# Fitting a nanobody to a bacterial methyltransferase domain

The target is a methyltransferase domain-containing protein from Cytobacillus firmus, possibly just one domain of it: MESDLFRLLHEKISAVIDTYSADSDTPAFILDAGCGEGSHLEKILGNSRNRTLTGIGLDLSKAGIAQAAKRYKQSIWLVGDLAKSPLADHSMNVILNIFSPSNYKEFKRILVPDGLIIKVVP

The starting binder is a nanobody, numbered sequentially along its chain: EVQLVESGGGLVQAGESLRLSCAASGSSVSIETIGWYRQPPGKQREGVAAINANGNAVYAESVKGRFAISKANAKNTVYLQMNSLRPEDTAVYYCKVITRRAAYWGQGTQVTVSS

Modelled complex:
């Protein structure tokens, strides 16, 4: 049951991203804020038809990030604190925040003006 | 096919600066992102910084404020300016290029920071 729920969740998020980015050929970043071991980001990108997005996973967990980097070669995996993130102003086109604490002040800073935030709560 | 040429590594004292270069050349394959990773002695490779085609940059927390990534717009060349270097920054630094179809790695350049 939970694996079916995650599959459907990932498919819905990917569809939203595909609709949002349908007009763009420009390379862009999608951030998973609190990405853990990277499985959500990777499944969402794998389902997406948009090949212009580069995935970035950010998490405080060094062990989680190391595992993600070992498994998922097409994304960038960074250890960091979202509250004082190393991300430049207006640099993320899409922010994912899935079952993780939010920091909307930081999200607003790093998101491009017409960017998308996808927040998932339990 | 993408060919990567990394340069700029060396031995420096703590507090000094180095500038690394990564030149991506070869086929006309569109370059989406160029990034820097490092592998400290005896540790796993970790992400340091990346820059996309639009010039947007991201950094690992451990280097934020000390390292700056930049891009030469007319070339597929990316620079990593490393300031206020610490012994903990000692590592082999690798350039990674991500295209729509594949990721490519350079052979690495050694950076050694002595105390």
């Amino acid at each position: 049951m939970e694996s079916d729920l995650f599959r459907l969740l990932h498919e819905k998020i990917s569809a939203v991203i595909d609709t949002y980015s349908a007009d763009s050929d420009t390379p862009a970043f999608i951030l998973d804020a609190g990405c853990g071991e990277g499985s959500h980001l990777e499944k969402i990108l794998g389902n997406s038809r948009n090949r212009t997005l580069t995935g970035i996973g950010l998490d405080l967990s060094k062990a989680g990030i190391a595992q993600a980097a070992k498994r998922y070669k097409q994304s960038i995996w960074l250890v960091g604190d979202l509250a004082k993130s190393p991300l430049a102003d207006h640099s993320m086109n899409v922010i994912l925040n899935i079952f993780s604490p939010s920091n909307y002040k930081e999200f607003k800073r790093i998101l491009v003006p017409d960017g998308l935030i996808i927040k998932v709560v339990p | 096919e993408v060919q990567l040429v990394e340069s700029g590594g060396g031995l420096v004292q703590a507090g000094e600066s180095l500038r690394l270069s990564c030149a991506a050349s070869g086929s006309s394959v569109s370059i989406e992102t160029i990034g820097w990773y490092r592998q400290p002695p005896g540790k796993q490779r970790e992400g340091v910084a990346a820059i996309n085609a639009n010039g947007n940059a991201v950094y690992a927390e451990s280097v934020k404020g000390r390292f700056a990534i930049s891009k030469a717009n007319a070339k597929n060349t990316v620079y990593l300016q490393m300031n206020s270097l610490r012994p903990e920054d000692t590592a082999v630094y690798y350039c990674k290029v991500i295209t729509r179809r594949a990721a490519y790695w350079g052979q690495g350049t050694q950076v050694t920071v002595s105390s």

The site spans the target's loop at Asp25 to Pro27, the region from Arg51 to Ile56, and a long stretch from Lys73 to Met92 that includes the strand Ile76 to Val79. It mixes hydrophobic side chains with charged and polar groups.

Structures and outcomes here are computed, with each verdict resting on a model's assessment of the predicted interface rather than an experiment. The starting nanobody, which the model cannot place with confidence, is the first running best.

## 1. p.Ala50Arg and p.Ile51Thr

With these two CDR2 mutations, the candidate scores below the start. Neither design has a reliable pose, so contacts cannot explain the difference.

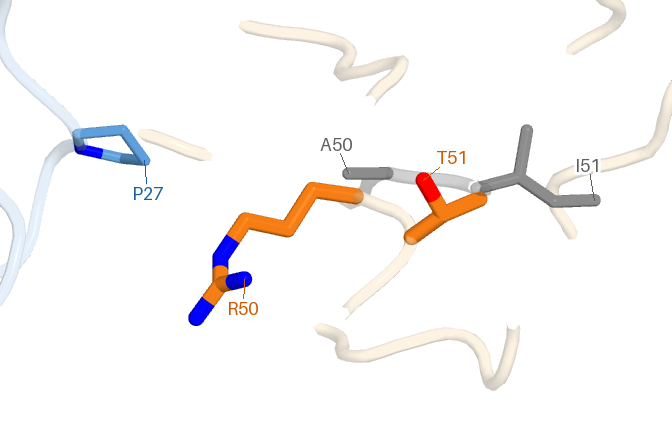
p.Ala50Arg and p.Ile51Thr near target Pro27, with the old binder overlaid on the new pose (old side chains gray, new orange, target blue). In every panel, a dashed line is a polar contact in that particular model; the discussion ignores those that don't recur across predictions.

## 2. p.Glu32Leu and p.Ala103Thr

This pair, in CDR1 and CDR3 respectively, is predicted to be deleterious. The binder's placement stays uncertain, and the two effects cannot be separated.

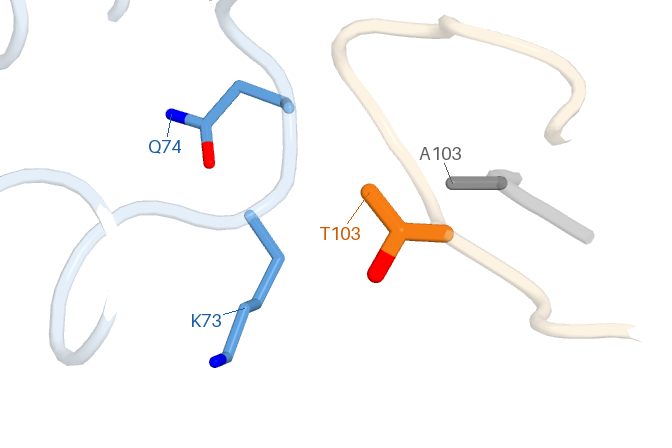
p.Ala103Thr with target Lys73 and Gln74.

## 3. p.Ser30Arg

Arginine at this CDR1 position is predicted to bind far more tightly. A defined pose emerges: Arg30 forms a salt bridge with target Asp25, hydrogen bonds to its backbone and rests against Pro27. Serine offers neither that reach nor a positive charge, so the arginine plausibly anchors the binder to this acidic loop. This becomes the running best.

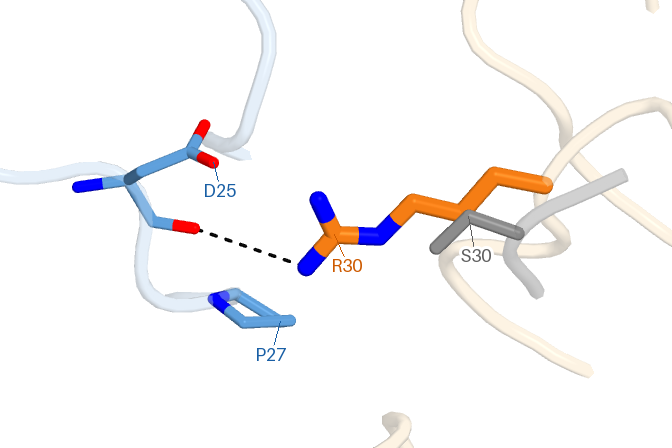
p.Ser30Arg with target Asp25 and Pro27.

## 4. p.Thr33Ser and p.Asn56Arg

The combination scores far below the running best. Thr33 in CDR1 had packed against target Thr54 and hydrogen bonded to it, while Asn56 in CDR2 lay against target Phe29 and Ser91. Now no dependable pose remains. Losing threonine's methyl group, adding a long charged side chain, or both could be responsible.

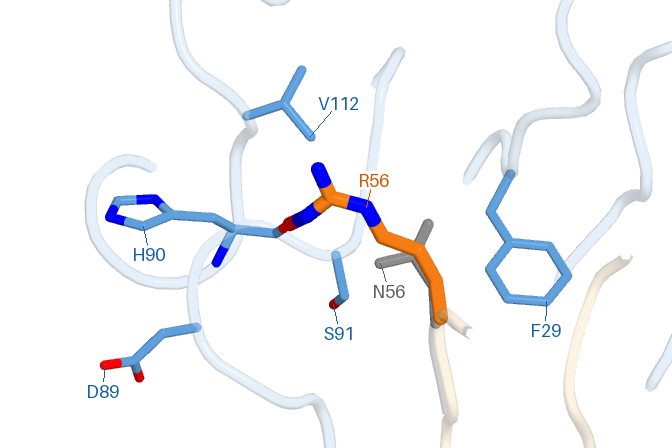
p.Asn56Arg with target Phe29, Asp89, His90 and Ser91.

## 5. p.Ala50Tyr

This CDR2 mutation is expected to reduce affinity sharply. Ala50 sits against target Ile76, and with tyrosine the model can no longer settle on a pose. A methyl group apparently fits where an aromatic ring does not.

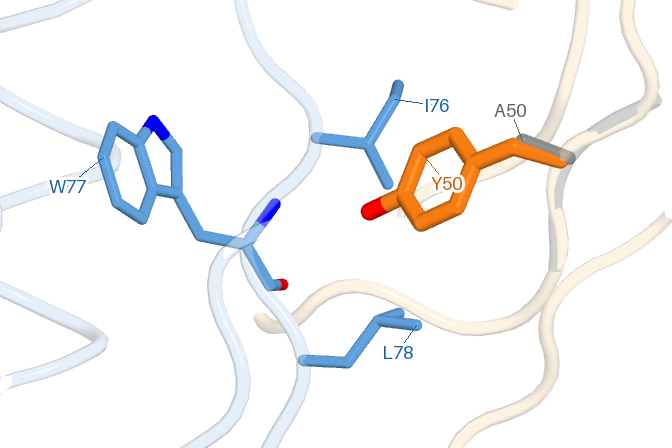
p.Ala50Tyr overlaid on the earlier pose, with target Ile76, Trp77 and Leu78.

## 6. p.Asn54Ala

Trimming this CDR2 side chain is predicted to be neutral. Asn54 hydrogen bonds to the backbone of target Pro27, whereas alanine only grazes that residue. The bond seems dispensable, perhaps because water serves the backbone equally well. The running best keeps Asn54.

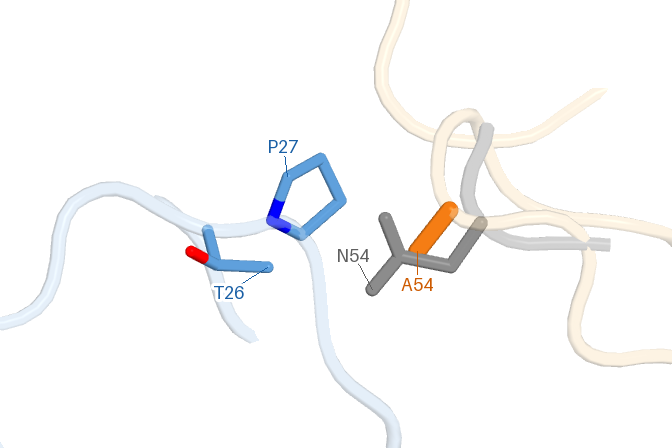
p.Asn54Ala with target Thr26 and Pro27.

## 7. p.Ala53Gly and p.Ala102Ser

Together, these mutations are predicted to be beneficial. In CDR2, Gly53 largely gives up alanine's contact with target Pro27, and neighboring Asn52 packs there instead. In CDR3, position 102 only brushes target Gln74 both before and after. Glycine may let CDR2 settle differently, though neither mutation is isolated. Both are carried forward.

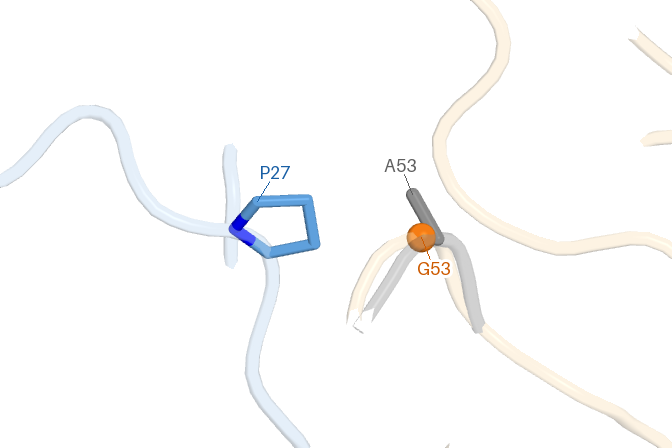
p.Ala53Gly with target Pro27.

## 8. p.Asn56Leu and p.Ser102Trp

These two substitutions are predicted to be very harmful. Asn56 had rested on target Phe29 and Ser91, Ser102 had marginal contact with Gln74, and the new pose is unreliable. Leucine might seem a natural partner for phenylalanine, but either it or the bulky tryptophan could be hard to accommodate.

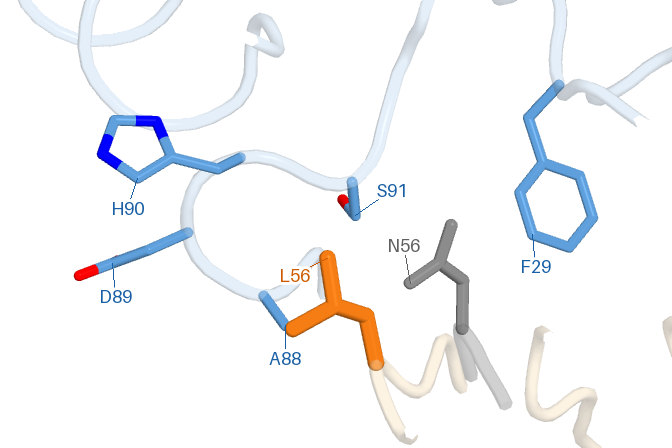
p.Asn56Leu with target Phe29, Ala88, His90 and Ser91.

## 9. p.Tyr59Phe and p.Arg101Val

This candidate is predicted to bind much more weakly. Tyr59 in CDR2 had only skimmed target Leu78 and Pro86, as Arg101 in CDR3 had Gln74. Such light contacts do not explain why the model loses confidence in the whole pose.

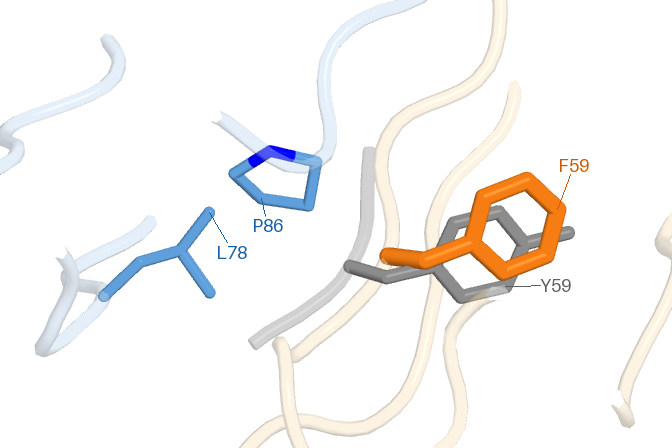
p.Tyr59Phe with target Leu78 and Pro86.

## 10. p.Asn56Phe

Phenylalanine here scores far below the running best. Asparagine's packing against target Phe29 and Ser91 gives way to an uncertain placement. This single mutation shows that position 56 alone can upset the interface, possibly through crowding.

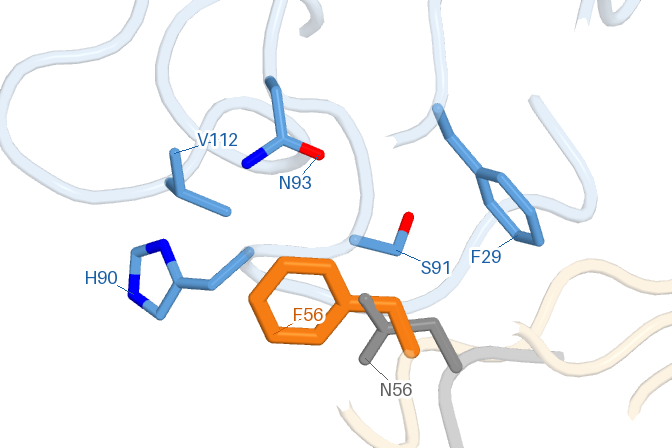
p.Asn56Phe with target Phe29, His90, Ser91 and Asn93.

## 11. p.Asn56Asp

Aspartate at the same position is expected to reduce affinity greatly. Again no firm pose replaces the contacts with target Phe29 and Ser91. Aspartate is about the size of asparagine, so bulk cannot be the whole story. Shielding a negative charge from water beside an aromatic ring is probably costly.

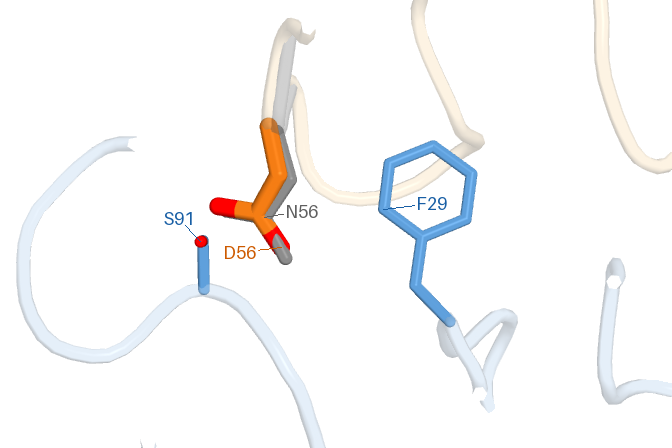
p.Asn56Asp overlaid on the earlier pose, with target Phe29 and Ser91.

## 12. p.Arg30Tyr

The swap is predicted to be strongly deleterious. Tyr30 makes no stable target contact, giving up both the salt bridge and the hydrogen bond to Asp25. Binder Tyr37 and Lys96 also lose their bonds to the backbones of target Trp77 and Ser75, and Asn52 leaves Pro27. A new backbone bond from Arg101 to target Gln74 does not compensate. Arg30 appears to steady much more than its own corner.

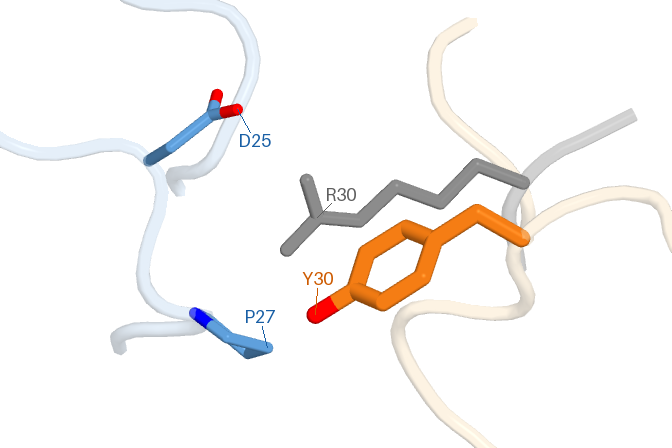
p.Arg30Tyr with target Asp25 and Pro27.

## 13. p.Glu32Leu

On its own, this CDR1 mutation is expected to enhance affinity greatly. Glu32 had only glancing contact with target Pro27, Arg51, Thr52 and Thr54, while leucine packs against Thr52. An uncharged side chain probably costs less to bury here.

The wider interface shifts too. Binder Glu61 gains a hydrogen bond to the backbone of target Asp81, and the backbone of Arg100 gains one to Gln74. Asn54 trades its Pro27 bond for packing on target Thr26, and binder Gln44 leaves target Ala66.

This becomes the running best. Candidate 2 carried the same leucine, but alongside p.Ala103Thr and without Arg30, so context evidently matters.

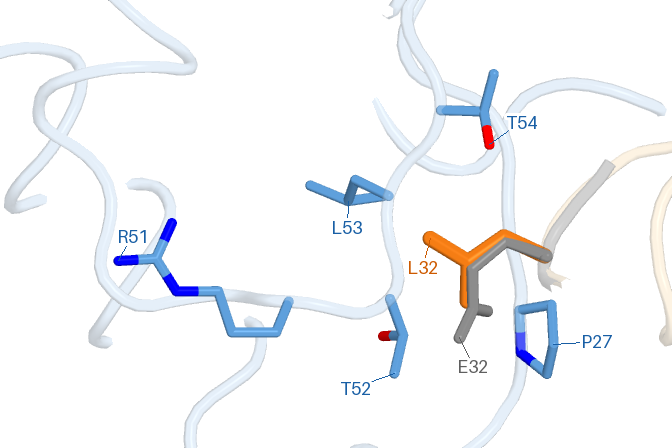
p.Glu32Leu with target Pro27, Arg51, Thr52 and Thr54.

## 14. p.Ala103Ser

Adding a hydroxyl at this CDR3 position is predicted to be very harmful. Ala103 packs against target Lys73 and bonds through its backbone to Gln74, but serine keeps only faint contact with Lys73. Arg30 also loses its bonds to target Asp25, and Leu32 leaves Thr52. Despite new contacts from Arg100 to target Leu45 and from Asn54 to Pro27, this small polar change seems to unseat the binder.

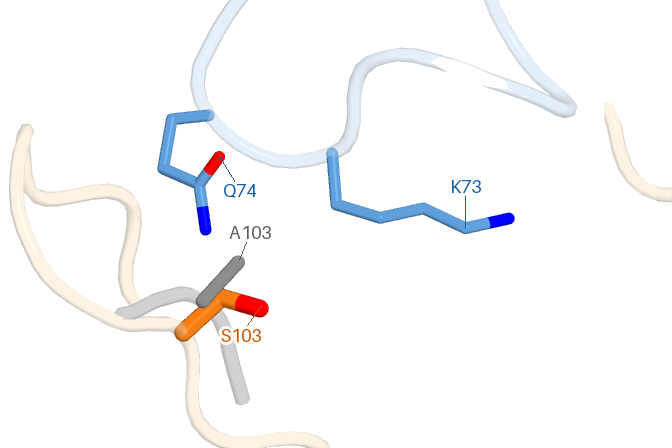
p.Ala103Ser with target Lys73 and Gln74.

## 15. p.Ile98Tyr

Tyrosine at this CDR3 position scores below the running best. It covers the same target residues as isoleucine: Gln74, Ser75 and Ile76. However, binder Lys96 loses its bond to the Ser75 backbone, and Ala103 no longer packs against target Lys73. The larger ring may nudge its neighbors out of place.

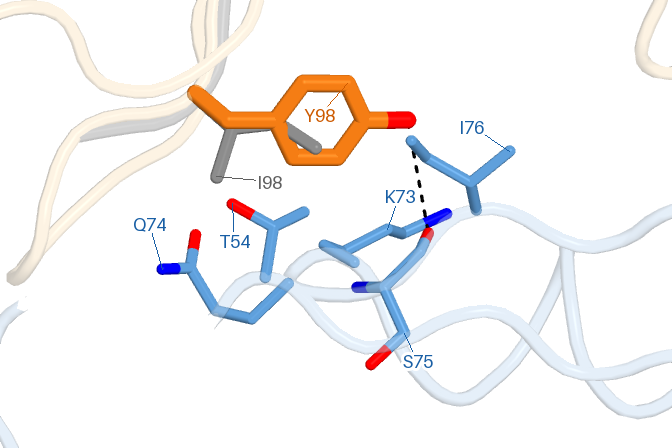
p.Ile98Tyr with target Lys73, Gln74, Ser75 and Ile76.

## 16. p.Tyr59Phe

Removing this hydroxyl is predicted to be harmless, with no clear gain. Both rings lightly touch target Leu78 and Pro86, and phenylalanine also grazes Leu87. That casts suspicion on p.Arg101Val in candidate 9, although the background differed. Tyr59 stays.

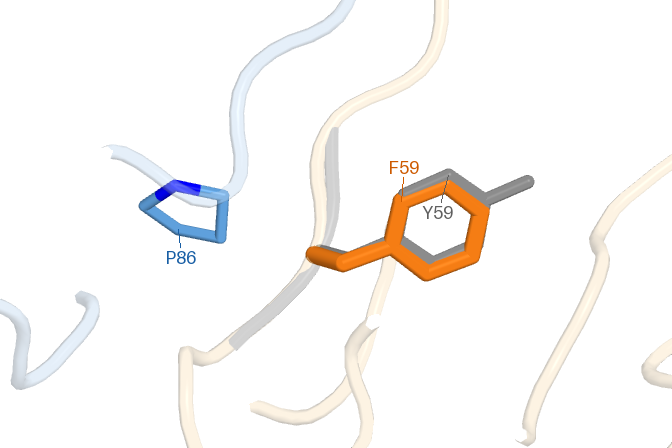
p.Tyr59Phe with target Pro86.

## 17. p.Asn54Ala and p.Asn56Ala

The double alanine candidate is predicted to bind more tightly. Ala54 only brushes target Thr26 and Pro27, where asparagine had packed on Thr26. Ala56 retains the packing against target Phe29 and Ser91. Binder Glu61 leaves target Pro86 and gains a backbone-to-backbone hydrogen bond with Val79.

A small, uncharged residue at 56 fits the earlier results there. Still, p.Asn54Ala was neutral only in an older background, so the credit cannot be divided. Both mutations join the running best.

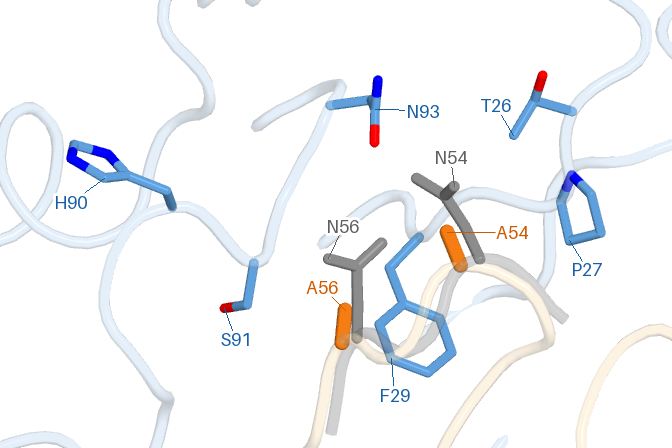
p.Asn54Ala and p.Asn56Ala with target Thr26, Pro27, Phe29 and Ser91.

## 18. p.Arg30Tyr

In this newer background, tyrosine scores far below the running best. Arginine's bonds to target Asp25 and its packing on Pro27 disappear with no lasting replacement. Binder Leu32, Thr33 and Tyr37 also lose contacts with target Thr52, Phe29 and Trp77, respectively. The intervening gains apparently cannot replace this anchor.

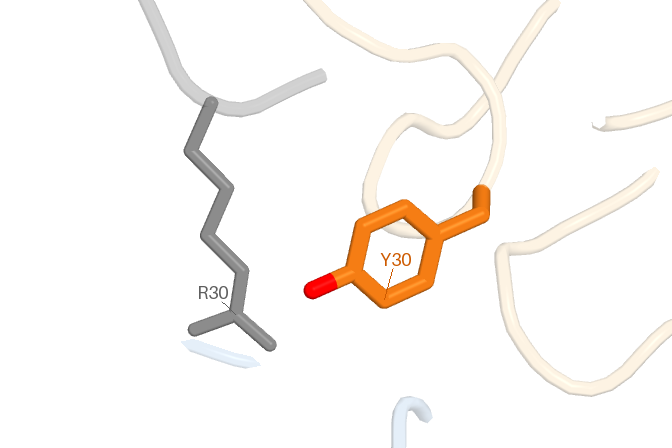
p.Arg30Tyr with the old binder overlaid on the new pose and no target residue near enough to draw.

## 19. p.Ala57Val and p.Ile98Arg

The pair is expected to reduce affinity severely. Ala57 in CDR2 had slight contact with target Phe29, Ala88 and Ser91, while Ile98 packed along Gln74 to Ile76. No convincing pose survives. Putting a charge on that packing surface is a plausible cause, but valine's extra bulk may contribute.

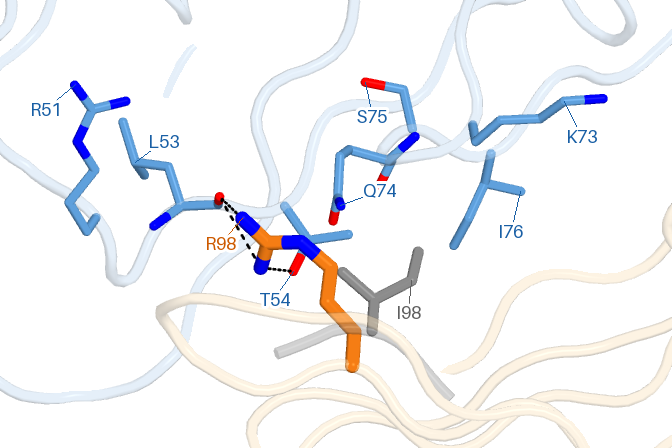
p.Ile98Arg with target Arg51, Gln74, Ser75 and Ile76.

## What this target wants

Candidate 17 is the best overall, with a confidently modelled interface and a score far above the start. It carries p.Ser30Arg, p.Glu32Leu, p.Ala53Gly, p.Asn54Ala, p.Asn56Ala and p.Ala102Ser.

Its sequence is: EVQLVESGGGLVQAGESLRLSCAASGSSVRILTIGWYRQPPGKQREGVAAINGAGAAVYAESVKGRFAISKANAKNTVYLQMNSLRPEDTAVYYCKVITRRSAYWGQGTQVTVSS

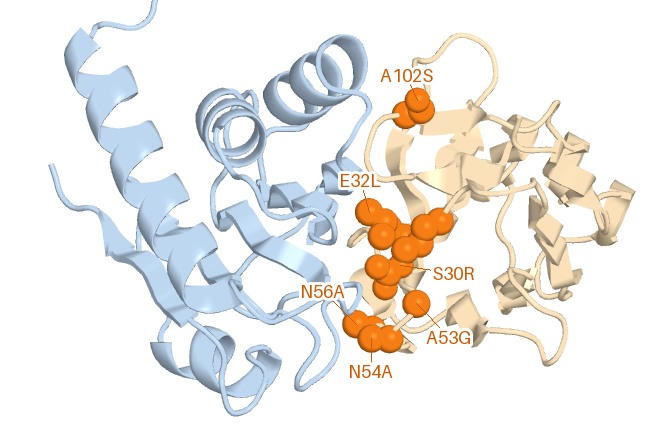
The final complex, with the target pale blue, the binder pale orange and the mutated side chains as orange spheres.

In CDR1, the predictions favor a long, positive side chain at 30 to meet target Asp25, and leucine over glutamate at 32, against Thr52. Binder Thr33 adds packing and a hydrogen bond at target Thr54.

In CDR2, they favor small residues: alanine at 50 against target Ile76, and at 56 against Phe29 and Ser91. Binder Val58 supplies hydrophobic contact with target Phe29, Ile56, Leu78 and Leu87. Positions 54 and 59 tolerate the modest trims tried.

In CDR3, they favor compact, nonpolar Ile98 and Ala103 along target Lys73 to Ile76, with the binder's backbone hydrogen bonding to Gln74. Binder Lys96 and framework residues Tyr37, Glu61 and Lys64 bond to the target's backbone between Lys73 and Lys84.

The predictions disfavor tyrosine at 30, 50 or 98, bulk or negative charge at 56, and even an added hydroxyl at 103.